# Side-chain chemistry in a minibinder against a CinA C-terminal domain

A helical protein surface that mixes leucine, alanine and glycine with charged and amide side chains poses a matching problem. A binder has to cover the nonpolar patches without stranding the polar groups beside them, away from water and without a partner. The target here is a CinA C-terminal domain-containing protein from unclassified Nitrosomonadales, and the binder is a 91-residue minibinder.

Target sequence: MYSNDLELLVENLGAQCLLNSYHLVIAESCTGGMICSAITQISGSSQWFTQGFITYSDQSKIDLLGVSEGSLKSYGAVSQQVANEMACGALRRSQGSLSLSITGIAGPSGGTKTKPVGTVFFSVCDKKGMLFEHEAHFEGTRKEIREKGLLFALNSLLKLTL

Starting binder: MNKELKEELLEFLKKMDKEELREFLKEFLGDEDVEKLKDRKSYKKAGFVVVVARFLGFSREEIVESAKYMIENNDMMSTFQLIKKILEKRQ

Computed backbone of the complex, before any changes:
């Protein structure tokens, strides 16, 4: 349904990264690699995209991205604090210069009263610091929530690099 | 300020149908160049190039050069490498 629009969004993002000399790194959790997959479908993406991390478990967030155990205990994996640490960790653990992280509750289970299904946190960092923090509340099935997260992530990156 | 206007124009281009994109591009390109565009995706790519080049302060000739390159090569990355080279000449 959005295949042509998604490809164009990625191509536009890549163009902006190239213009700004950004090398993008992605740290995913609930989207399971969907963002990296969308990016790498586009020929030439290696010129501006370096790597992705799929840190689906709490332990992988610690091991791969250096997310603190204290933050996981205090705020949970689905939190702005952990999203921020994932994005910053992705920069430290890669050759990238711009990072985006995503962590959330795609459902159908796993929601709470304060963080219902569809709660998704985003963070974007560059070498100078945090550029963007966002808490989203998406509606829909697990598939729809993950797809909305993908589109929101790419659109946010495009806007930040314009 | 310029960033906000650029965002508004890019959102506008997303919503244009094929005929609207064709008319927009005709303001910068001749009919022969616009006729090389075969589908909505290629019109949108050319439009994006025009919008970005305008907001980078390119002359009309530089905008046309960039858009024609995009049309001929159908490759966003190489087109933006050209745009980057044009910017570097200004230094």
């Amino acid at each position: 349904m959005y295949s042509n629009d998604l490809e164009l969004l990625v191509e536009n993002l890549g163009a902006q990264c190239l213009l700004n000399s950004y090398h993008l790194v992605i740290a995913e959790s609930c989207t399971g690699g969907m963002i990296c997959s969308a990016i790498t479908q586009i020929s030439g993406s290696s010129q501006w995209f370096t790597q992705g991390f799929i840190t689906y478990s709490d332990q992988s967030k610690i091991d791969l991205l250096g997310v603190s155990e204290g933050s996981l205990k205090s705020y949970g994996a689905v939190s702005q604090q952990v999203a921020n640490e994932m994005a910053c960790g992705a920069l430290r653990r890669s050759q990238g210069s711009l990072s985006l992280s995503i962590t959330g509750i795609a459902g159908p289970s796993g929601g709470t009263k304060t963080k219902p299904v569809g709660t998704v946190f985003f963070s974007v960092c560059d070498k100078k610091g945090m550029l963007f923090e966002h808490e989203a509340h998406f509606e829909g099935t697990r598939k729809e929530i993950r797809e909305k997260g993908l589109l929101f992530a790419l659109n946010s990156l495009l806007k930040l690099t314009l | 300020m310029n960033k906000e206007l650029k965002e508004e124009l890019l959102e506008f281009l997303k919503k244009m149908d094929k005929e609207e994109l064709r008319e927009f591009l005709k303001e910068f390109l001749g009919d022969e160049d616009v006729e090389k565009l075969k589908d909505r995706k290629s019109y949108k790519k050319a439009g994006f190039v025009v919008v970005v080049a305008r907001f980078l302060g390119f002359s009309r000739e530089e905008i046309v050069e960039s858009a024609k390159y995009m049309i001929e090569n159908n490759d966003m990355m190489s087109t933006f490498q050209l745009i980057k080279k044009i910017l570097e000449k200004r230094q």

All structures and effects on binding described here are computed predictions, not laboratory measurements.

The binder meets the target with helices 1, 4 and 6. Helix 1 lies by the target's C-terminal end, while helices 4 and 6 follow the stretch from the target's Asp5 to Ser21. Each variant is built from the incumbent, the best design so far, and compared with it.

## 1. Positions 14, 77 and 80

The first variant changes the binder's lysine 14 to glutamine, methionine 77 to isoleucine and phenylalanine 80 to glutamate. In helix 1, Lys14 hydrogen-bonds to the target's Asn155. In helix 6, Met77 rests on the target's Gly14, Ala15 and Leu18, and Phe80 covers Ala15.

Predicted affinity falls sharply, and no reliable complex emerges. A carboxylate over an alanine is a plausible cause, but this variant cannot separate the three mutations.

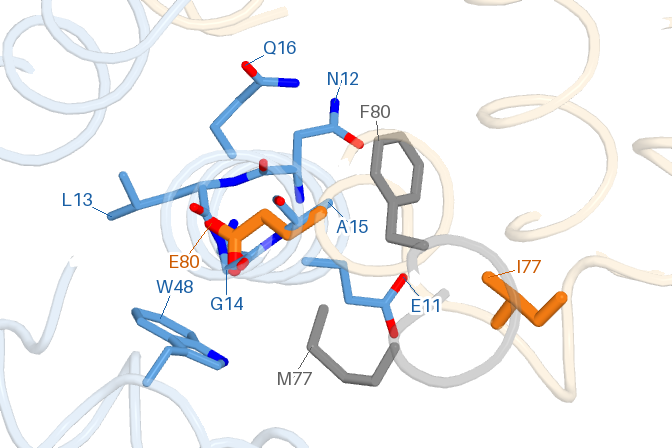
Methionine 77 to isoleucine and phenylalanine 80 to glutamate, overlaid on the earlier pose near the target's Gly14 and Ala15, with old side chains gray, new ones orange and target residues blue. Here and below, any dashes link polar atoms that lie close in one sampled model; some don't hold up in repeat predictions, and the text doesn't count them.

## 2. Position 80

The binder's phenylalanine 80, whose ring covers the target's Ala15, goes to arginine.

The variant scores far below the incumbent, and its placement is uncertain. Alanine offers a charge nothing to pair with, so this spot probably needs nonpolar cover, which would also fit the glutamate result.

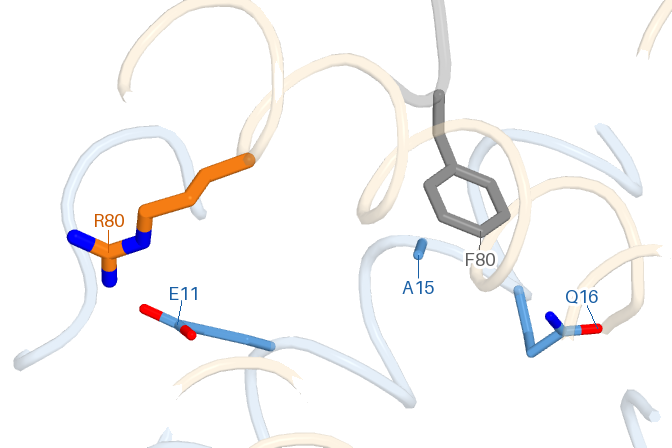
Phenylalanine 80 to arginine, overlaid on the earlier pose beside the target's Glu11, Ala15 and Gln16.

## 3. Position 10

In binder helix 1, leucine 10 changes to arginine. The leucine lies against the target's terminal Leu162.

This mutation is predicted to diminish binding greatly, leaving no dependable pose. It likely sacrifices a hydrophobic contact while bringing positive charge near the target's Lys159.

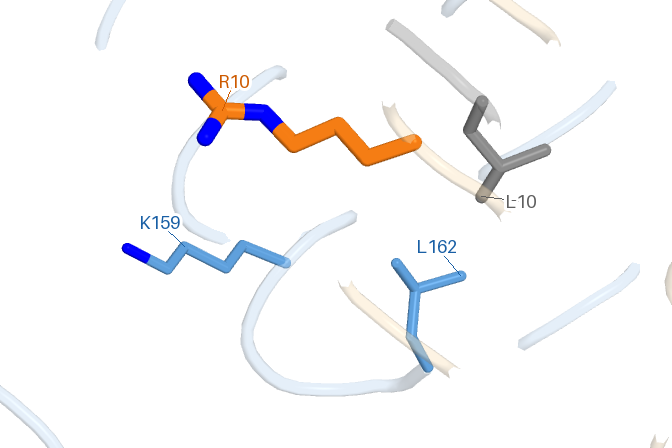
Leucine 10 to arginine, with the target's Lys159 and Leu162.

## 4. Positions 48, 77 and 81

This variant takes the binder's phenylalanine 48 to valine, methionine 77 to isoleucine and glutamine 81 to serine. Phe48, in helix 4, leans on the target's Asn12 and Gln16. Met77 covers the target's Gly14, Ala15 and Leu18, and Gln81, in helix 6, hydrogen-bonds to its Gln47.

Predicted affinity is essentially unchanged, so the incumbent stays. Val48 only grazes the target's Asn12, Ile77 meets its Gly14 and Gly44, and Ser81 keeps the bond to Gln47. The binder's Lys3 and Lys41 gain contact with the target's Leu162 and Glu7, respectively. Each mutation preserves polar or nonpolar character, which may explain the tolerance, although gains and losses could be cancelling.

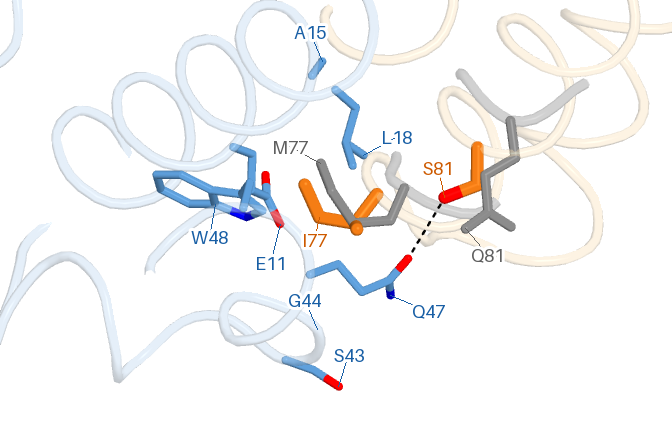
Methionine 77 to isoleucine and glutamine 81 to serine, near the target's Ala15, Leu18, Gly44 and Gln47.

## 5. Position 83

The binder's isoleucine 83, in helix 6, changes to leucine. The isoleucine just brushes the target's Leu19.

The variant scores below the incumbent and cannot be placed with confidence. So faint a contact does not explain the loss, and the altered branching may instead disturb the binder's own packing.

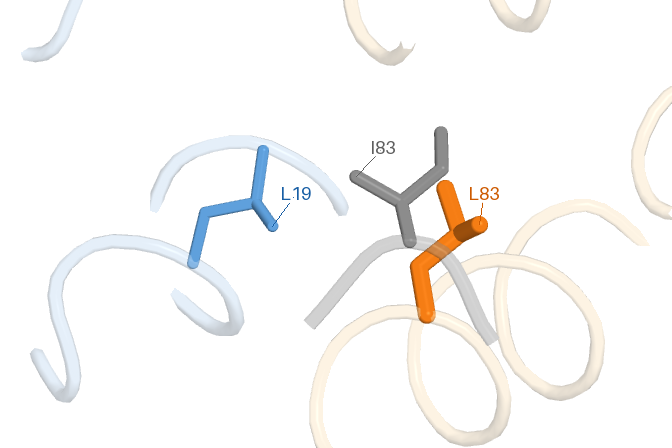
Isoleucine 83 to leucine, beside the target's Leu19.

## 6. Position 77

The binder's methionine 77, lying across the target's Gly14, Ala15 and Leu18, goes to lysine.

The change is expected to reduce affinity severely, and the binding mode becomes unclear. Lysine is long and flexible like methionine, but it ends in a charge that is costly to bury. Together with the isoleucine tolerated in variant 4, this suggests that nonpolar character matters more here than shape.

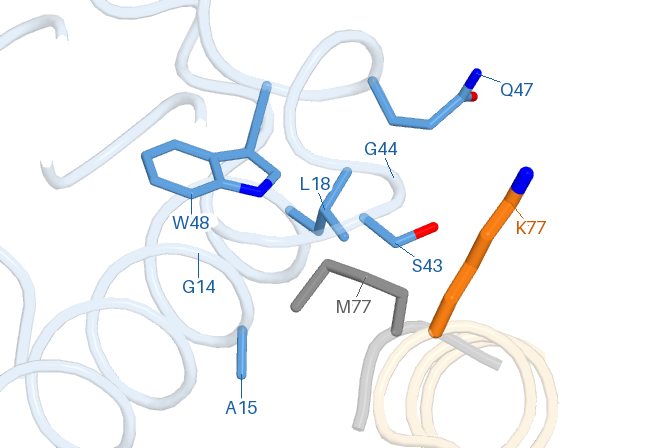
Methionine 77 to lysine, among the target's Gly14, Ala15, Leu18 and Trp48.

## 7. Position 7

In binder helix 1, glutamate 7 changes to glutamine. The glutamate rests against the target's Leu162.

The variant scores level with the incumbent and is not kept. Gln7 still touches Leu162 and also reaches the target's Lys159. The negative charge appears dispensable when the side chain keeps its length.

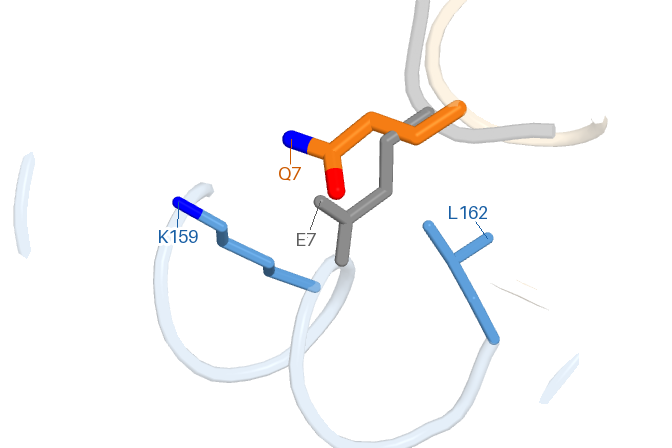
Glutamate 7 to glutamine, with the target's Lys159 and Leu162.

## 8. Position 14

The binder's lysine 14, which hydrogen-bonds to the target's Asn155, goes to methionine.

Predicted affinity rises, and this variant becomes the incumbent. Met14 settles on the target's Leu8, while the binder's Lys3 now touches the target's Leu160 and hydrogen-bonds to its backbone. Burying nonpolar surface is probably worth more here than the lost hydrogen bond, for which water can compete.

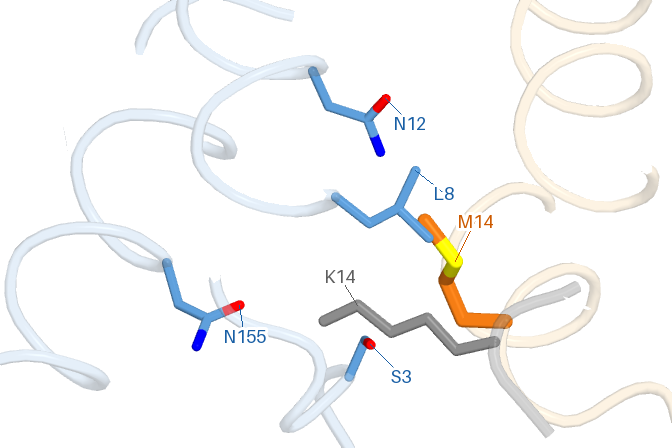
Lysine 14 to methionine, near the target's Leu8, Asn12 and Asn155.

## 9. Position 14

Next, the binder's methionine 14, in contact with the target's Leu8, changes to phenylalanine.

Predicted affinity holds steady, and Met14 stays. The ring touches the target's Leu8 and Tyr2, and the binder's Leu10 also reaches Tyr2. However, the binder's Lys3 and Glu7 lose their packing against the target's Leu160 and Leu162, respectively. Either hydrophobic residue seems to serve, with the larger one redistributing the contacts.

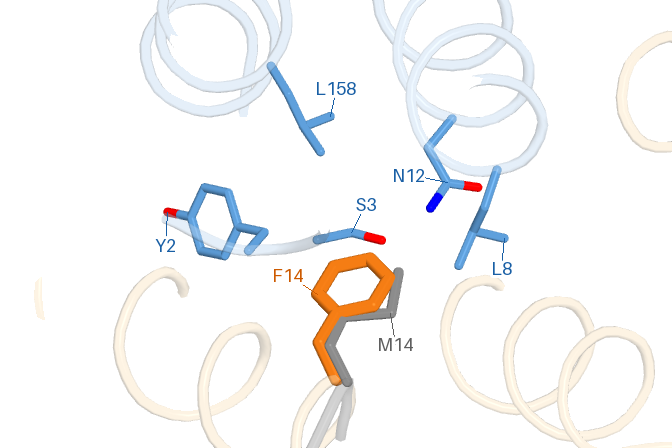
Methionine 14 to phenylalanine, near the target's Tyr2, Leu8 and Leu158.

## 10. Position 48

The binder's phenylalanine 48, which leans on the target's Asn12 and Gln16, goes to asparagine.

The mutation is predicted to diminish binding substantially, and no trustworthy pose results. Polar neighbors evidently do not guarantee a good site for an amide. Asparagine offers little nonpolar surface and also tends to destabilize helices, and either could matter.

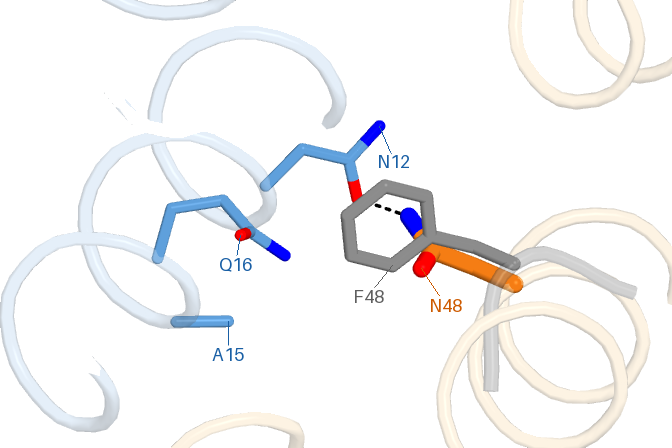
Phenylalanine 48 to asparagine, beside the target's Asn12, Ala15 and Gln16.

## 11. Positions 7, 44 and 87

This variant changes the binder's glutamate 7 to aspartate, lysine 44 to leucine and leucine 87 to isoleucine. In the incumbent, Glu7 touches the target's Leu162 and Lys159, forming a salt bridge with the latter. Lys44, in helix 4, lies along the target's Leu8, and Leu87, in helix 6, skims its Leu19.

The variant scores well below the incumbent, with no reliable arrangement of the chains. Aspartate shortens the reach to Lys159, leucine removes a positive charge near acidic target residues, and isoleucine alters branching. Their separate effects are unknown.

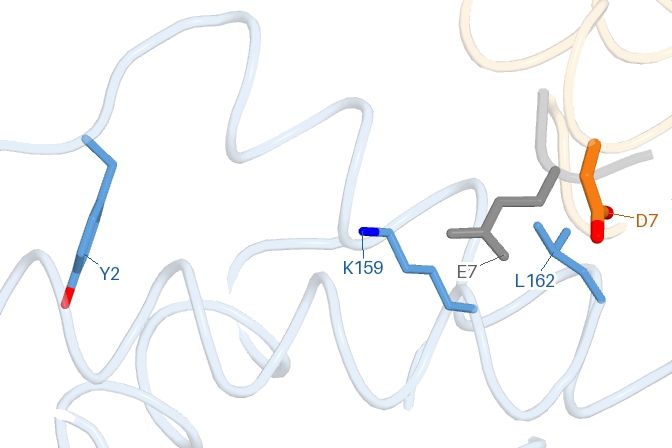
Glutamate 7 to aspartate, with the target's Tyr2, Lys159 and Leu162.

## 12. Position 48

The binder's phenylalanine 48, still against the target's Asn12 and Gln16, goes to tyrosine.

This is predicted to boost binding, and Tyr48 joins Met14 in the incumbent. It keeps the contact with Asn12 and hydrogen-bonds to Gln16. The binder's Lys41 gains a salt bridge to the target's Glu11, while its Lys3 and Leu56 lose packing against the target's Leu160 and Leu19, respectively. A hydroxyl on a nonpolar ring may suit this partly polar surface, though the wider rearrangement could also contribute.

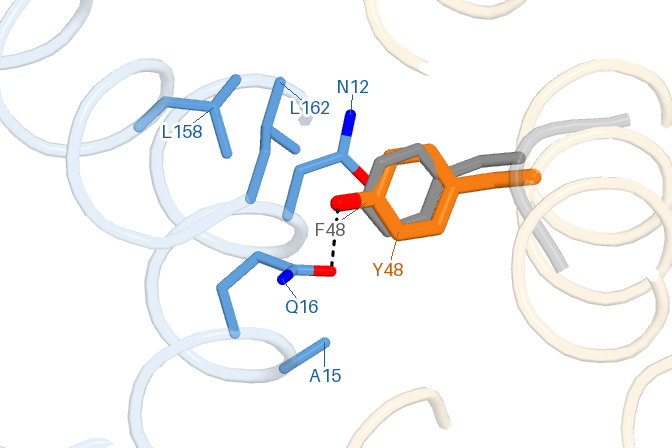
Phenylalanine 48 to tyrosine, near the target's Asn12, Gln16 and Leu162.

## 13. Position 48

The binder's tyrosine 48 changes to threonine. The tyrosine rests on the target's Asn12 and hydrogen-bonds to its Gln16.

The two designs score about equally, so Tyr48 remains. Thr48 makes only faint contact with Asn12. The binder's Met77 gains contact with the target's Glu11, and its Met76 loses contact with the target's Ala15. Neither the ring nor the bond to Gln16 appears essential, and the contacts do not explain why threonine fares so much better than asparagine.

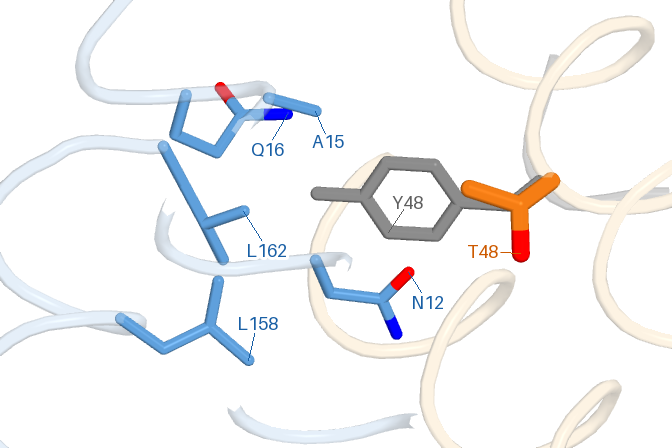
Tyrosine 48 to threonine, near the target's Asn12, Ala15 and Gln16.

## 14. Position 48

The binder's tyrosine 48, partner of the target's Asn12 and Gln16, now goes to arginine.

Predicted affinity falls steeply, and the pose is unresolved. The position seems to accept a hydroxyl but not a strongly polar amide or guanidinium group, perhaps because these are harder to strip of water.

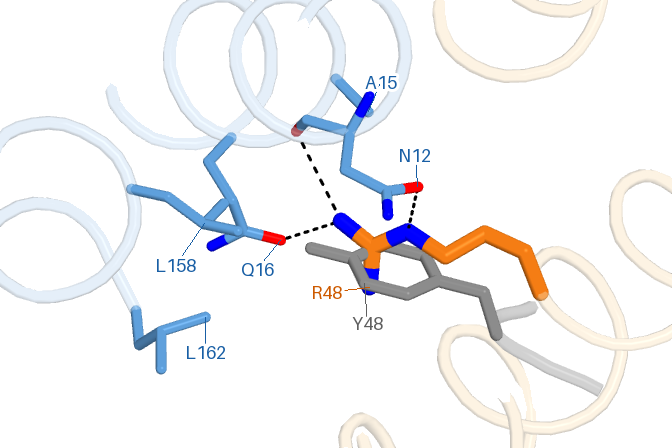
Tyrosine 48 to arginine, near the target's Asn12, Gln16 and Leu158.

## 15. Position 7

The binder's glutamate 7, which in the current incumbent touches the target's Leu162, changes to arginine.

The mutation is expected to reduce affinity. Arg7 keeps the Leu162 contact, but the salt bridge between the binder's Lys41 and the target's Glu11 disappears. Since neutral glutamine is tolerated, the likely trouble is added positive charge near the target's Lys159.

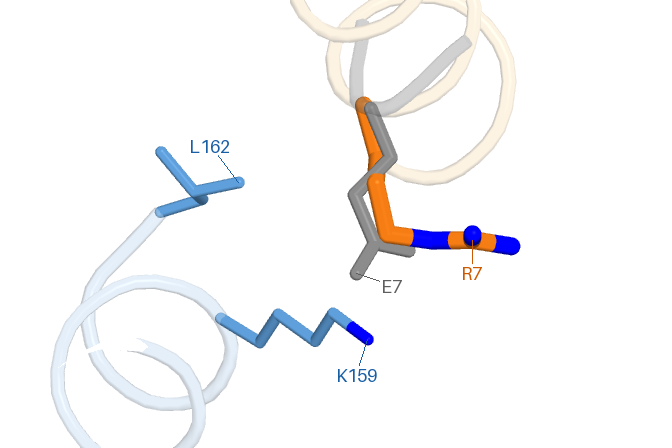
Glutamate 7 to arginine, with the target's Lys159 and Leu162.

## 16. Position 84

In binder helix 6, lysine 84 goes to leucine. The lysine lies against the target's Leu18 and Leu19 and hydrogen-bonds to Ser21 and the Leu18 backbone.

Predicted affinity barely moves, and Lys84 is retained. Leu84 keeps only the contact with Leu19. Hydrophobic cover may be compensating for the lost hydrogen bonds.

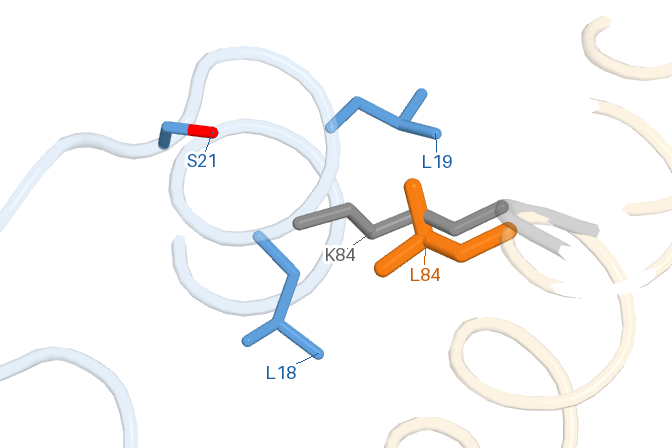
Lysine 84 to leucine, beside the target's Leu18, Leu19 and Ser21.

## 17. Positions 48, 52 and 81

This variant changes the binder's tyrosine 48 to isoleucine, valine 52 to asparagine and glutamine 81 to lysine. Tyr48 touches the target's Asn12 and hydrogen-bonds to its Gln16. Val52, one turn along helix 4, grazes the target's Gln16 and Leu19, and Gln81 hydrogen-bonds to its Gln47.

The variant scores above the incumbent and replaces it. Ile48 contacts the target's Leu8 and Asn12, Asn52 takes over the hydrogen bond to Gln16, and Lys81 both bonds to and lies against Gln47. The binder's Lys6 also bonds to Gln16, its Met14 reaches the target's Tyr2, and its Lys41 trades a salt bridge with the target's Glu11 for one with Asp5. Dividing packing and hydrogen bonding between positions 48 and 52 may help, but no single mutation can be credited.

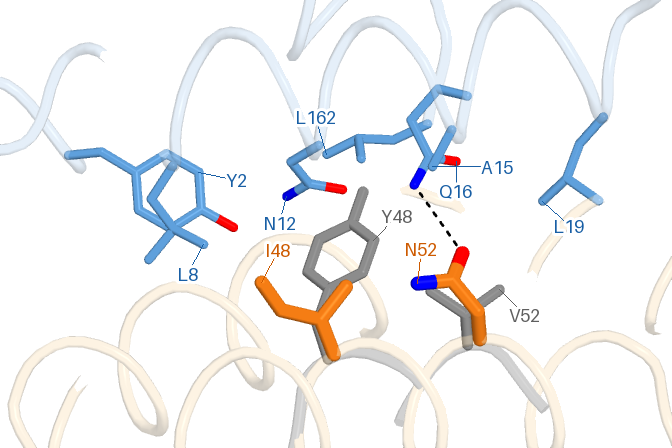
Tyrosine 48 to isoleucine and valine 52 to asparagine, near the target's Leu8, Asn12, Gln16 and Leu19.

## The resulting design

Variant 17 is the best overall, differing from the start by Met14, Ile48, Asn52 and Lys81. It scores far above the starting binder, and its interface is predicted with confidence.

Final binder: MNKELKEELLEFLMKMDKEELREFLKEFLGDEDVEKLKDRKSYKKAGIVVVNARFLGFSREEIVESAKYMIENNDMMSTFKLIKKILEKRQ

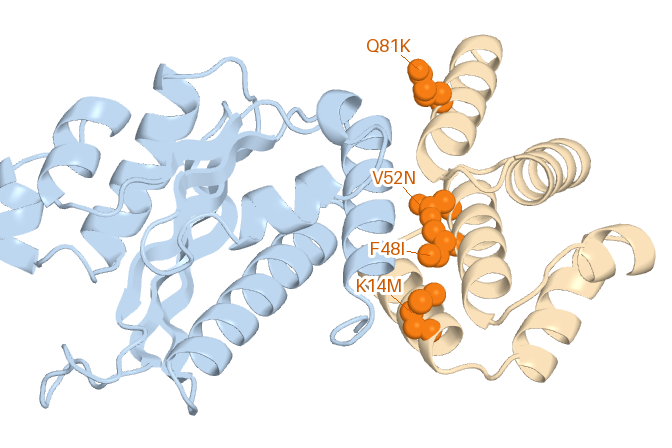
The final complex, with the target pale blue, the binder pale orange and side chains that differ from the start as orange spheres.

## What this target wants from a binder

The predictions favor nonpolar cover at four binder positions: Met77 and Phe80 over the target's Gly14, Ala15, Leu18 and Leu19, Leu10 against its Leu162, and methionine or phenylalanine at 14 near its Tyr2 and Leu8. Binder position 48, over the target's Asn12, accepts aromatic or beta-branched side chains, and the best design pairs isoleucine there with Asn52 as a partner for the target's Gln16.

Polar contacts surround this core. The binder's Lys41 and Lys45 pair with the target's Asp5, Glu7 and Glu11, although neither lysine is tested by mutation. Binder position 81 keeps a hydrogen bond to the target's Gln47 as glutamine, serine or lysine. Position 84 accepts lysine or leucine, and position 7 glutamate or glutamine.

The predictions disfavor positive charge at binder positions 7, 10, 48, 77 and 80, as well as asparagine at 48. They also warn against assuming that a conservative swap is harmless, since even isoleucine 83 to leucine lowers predicted affinity.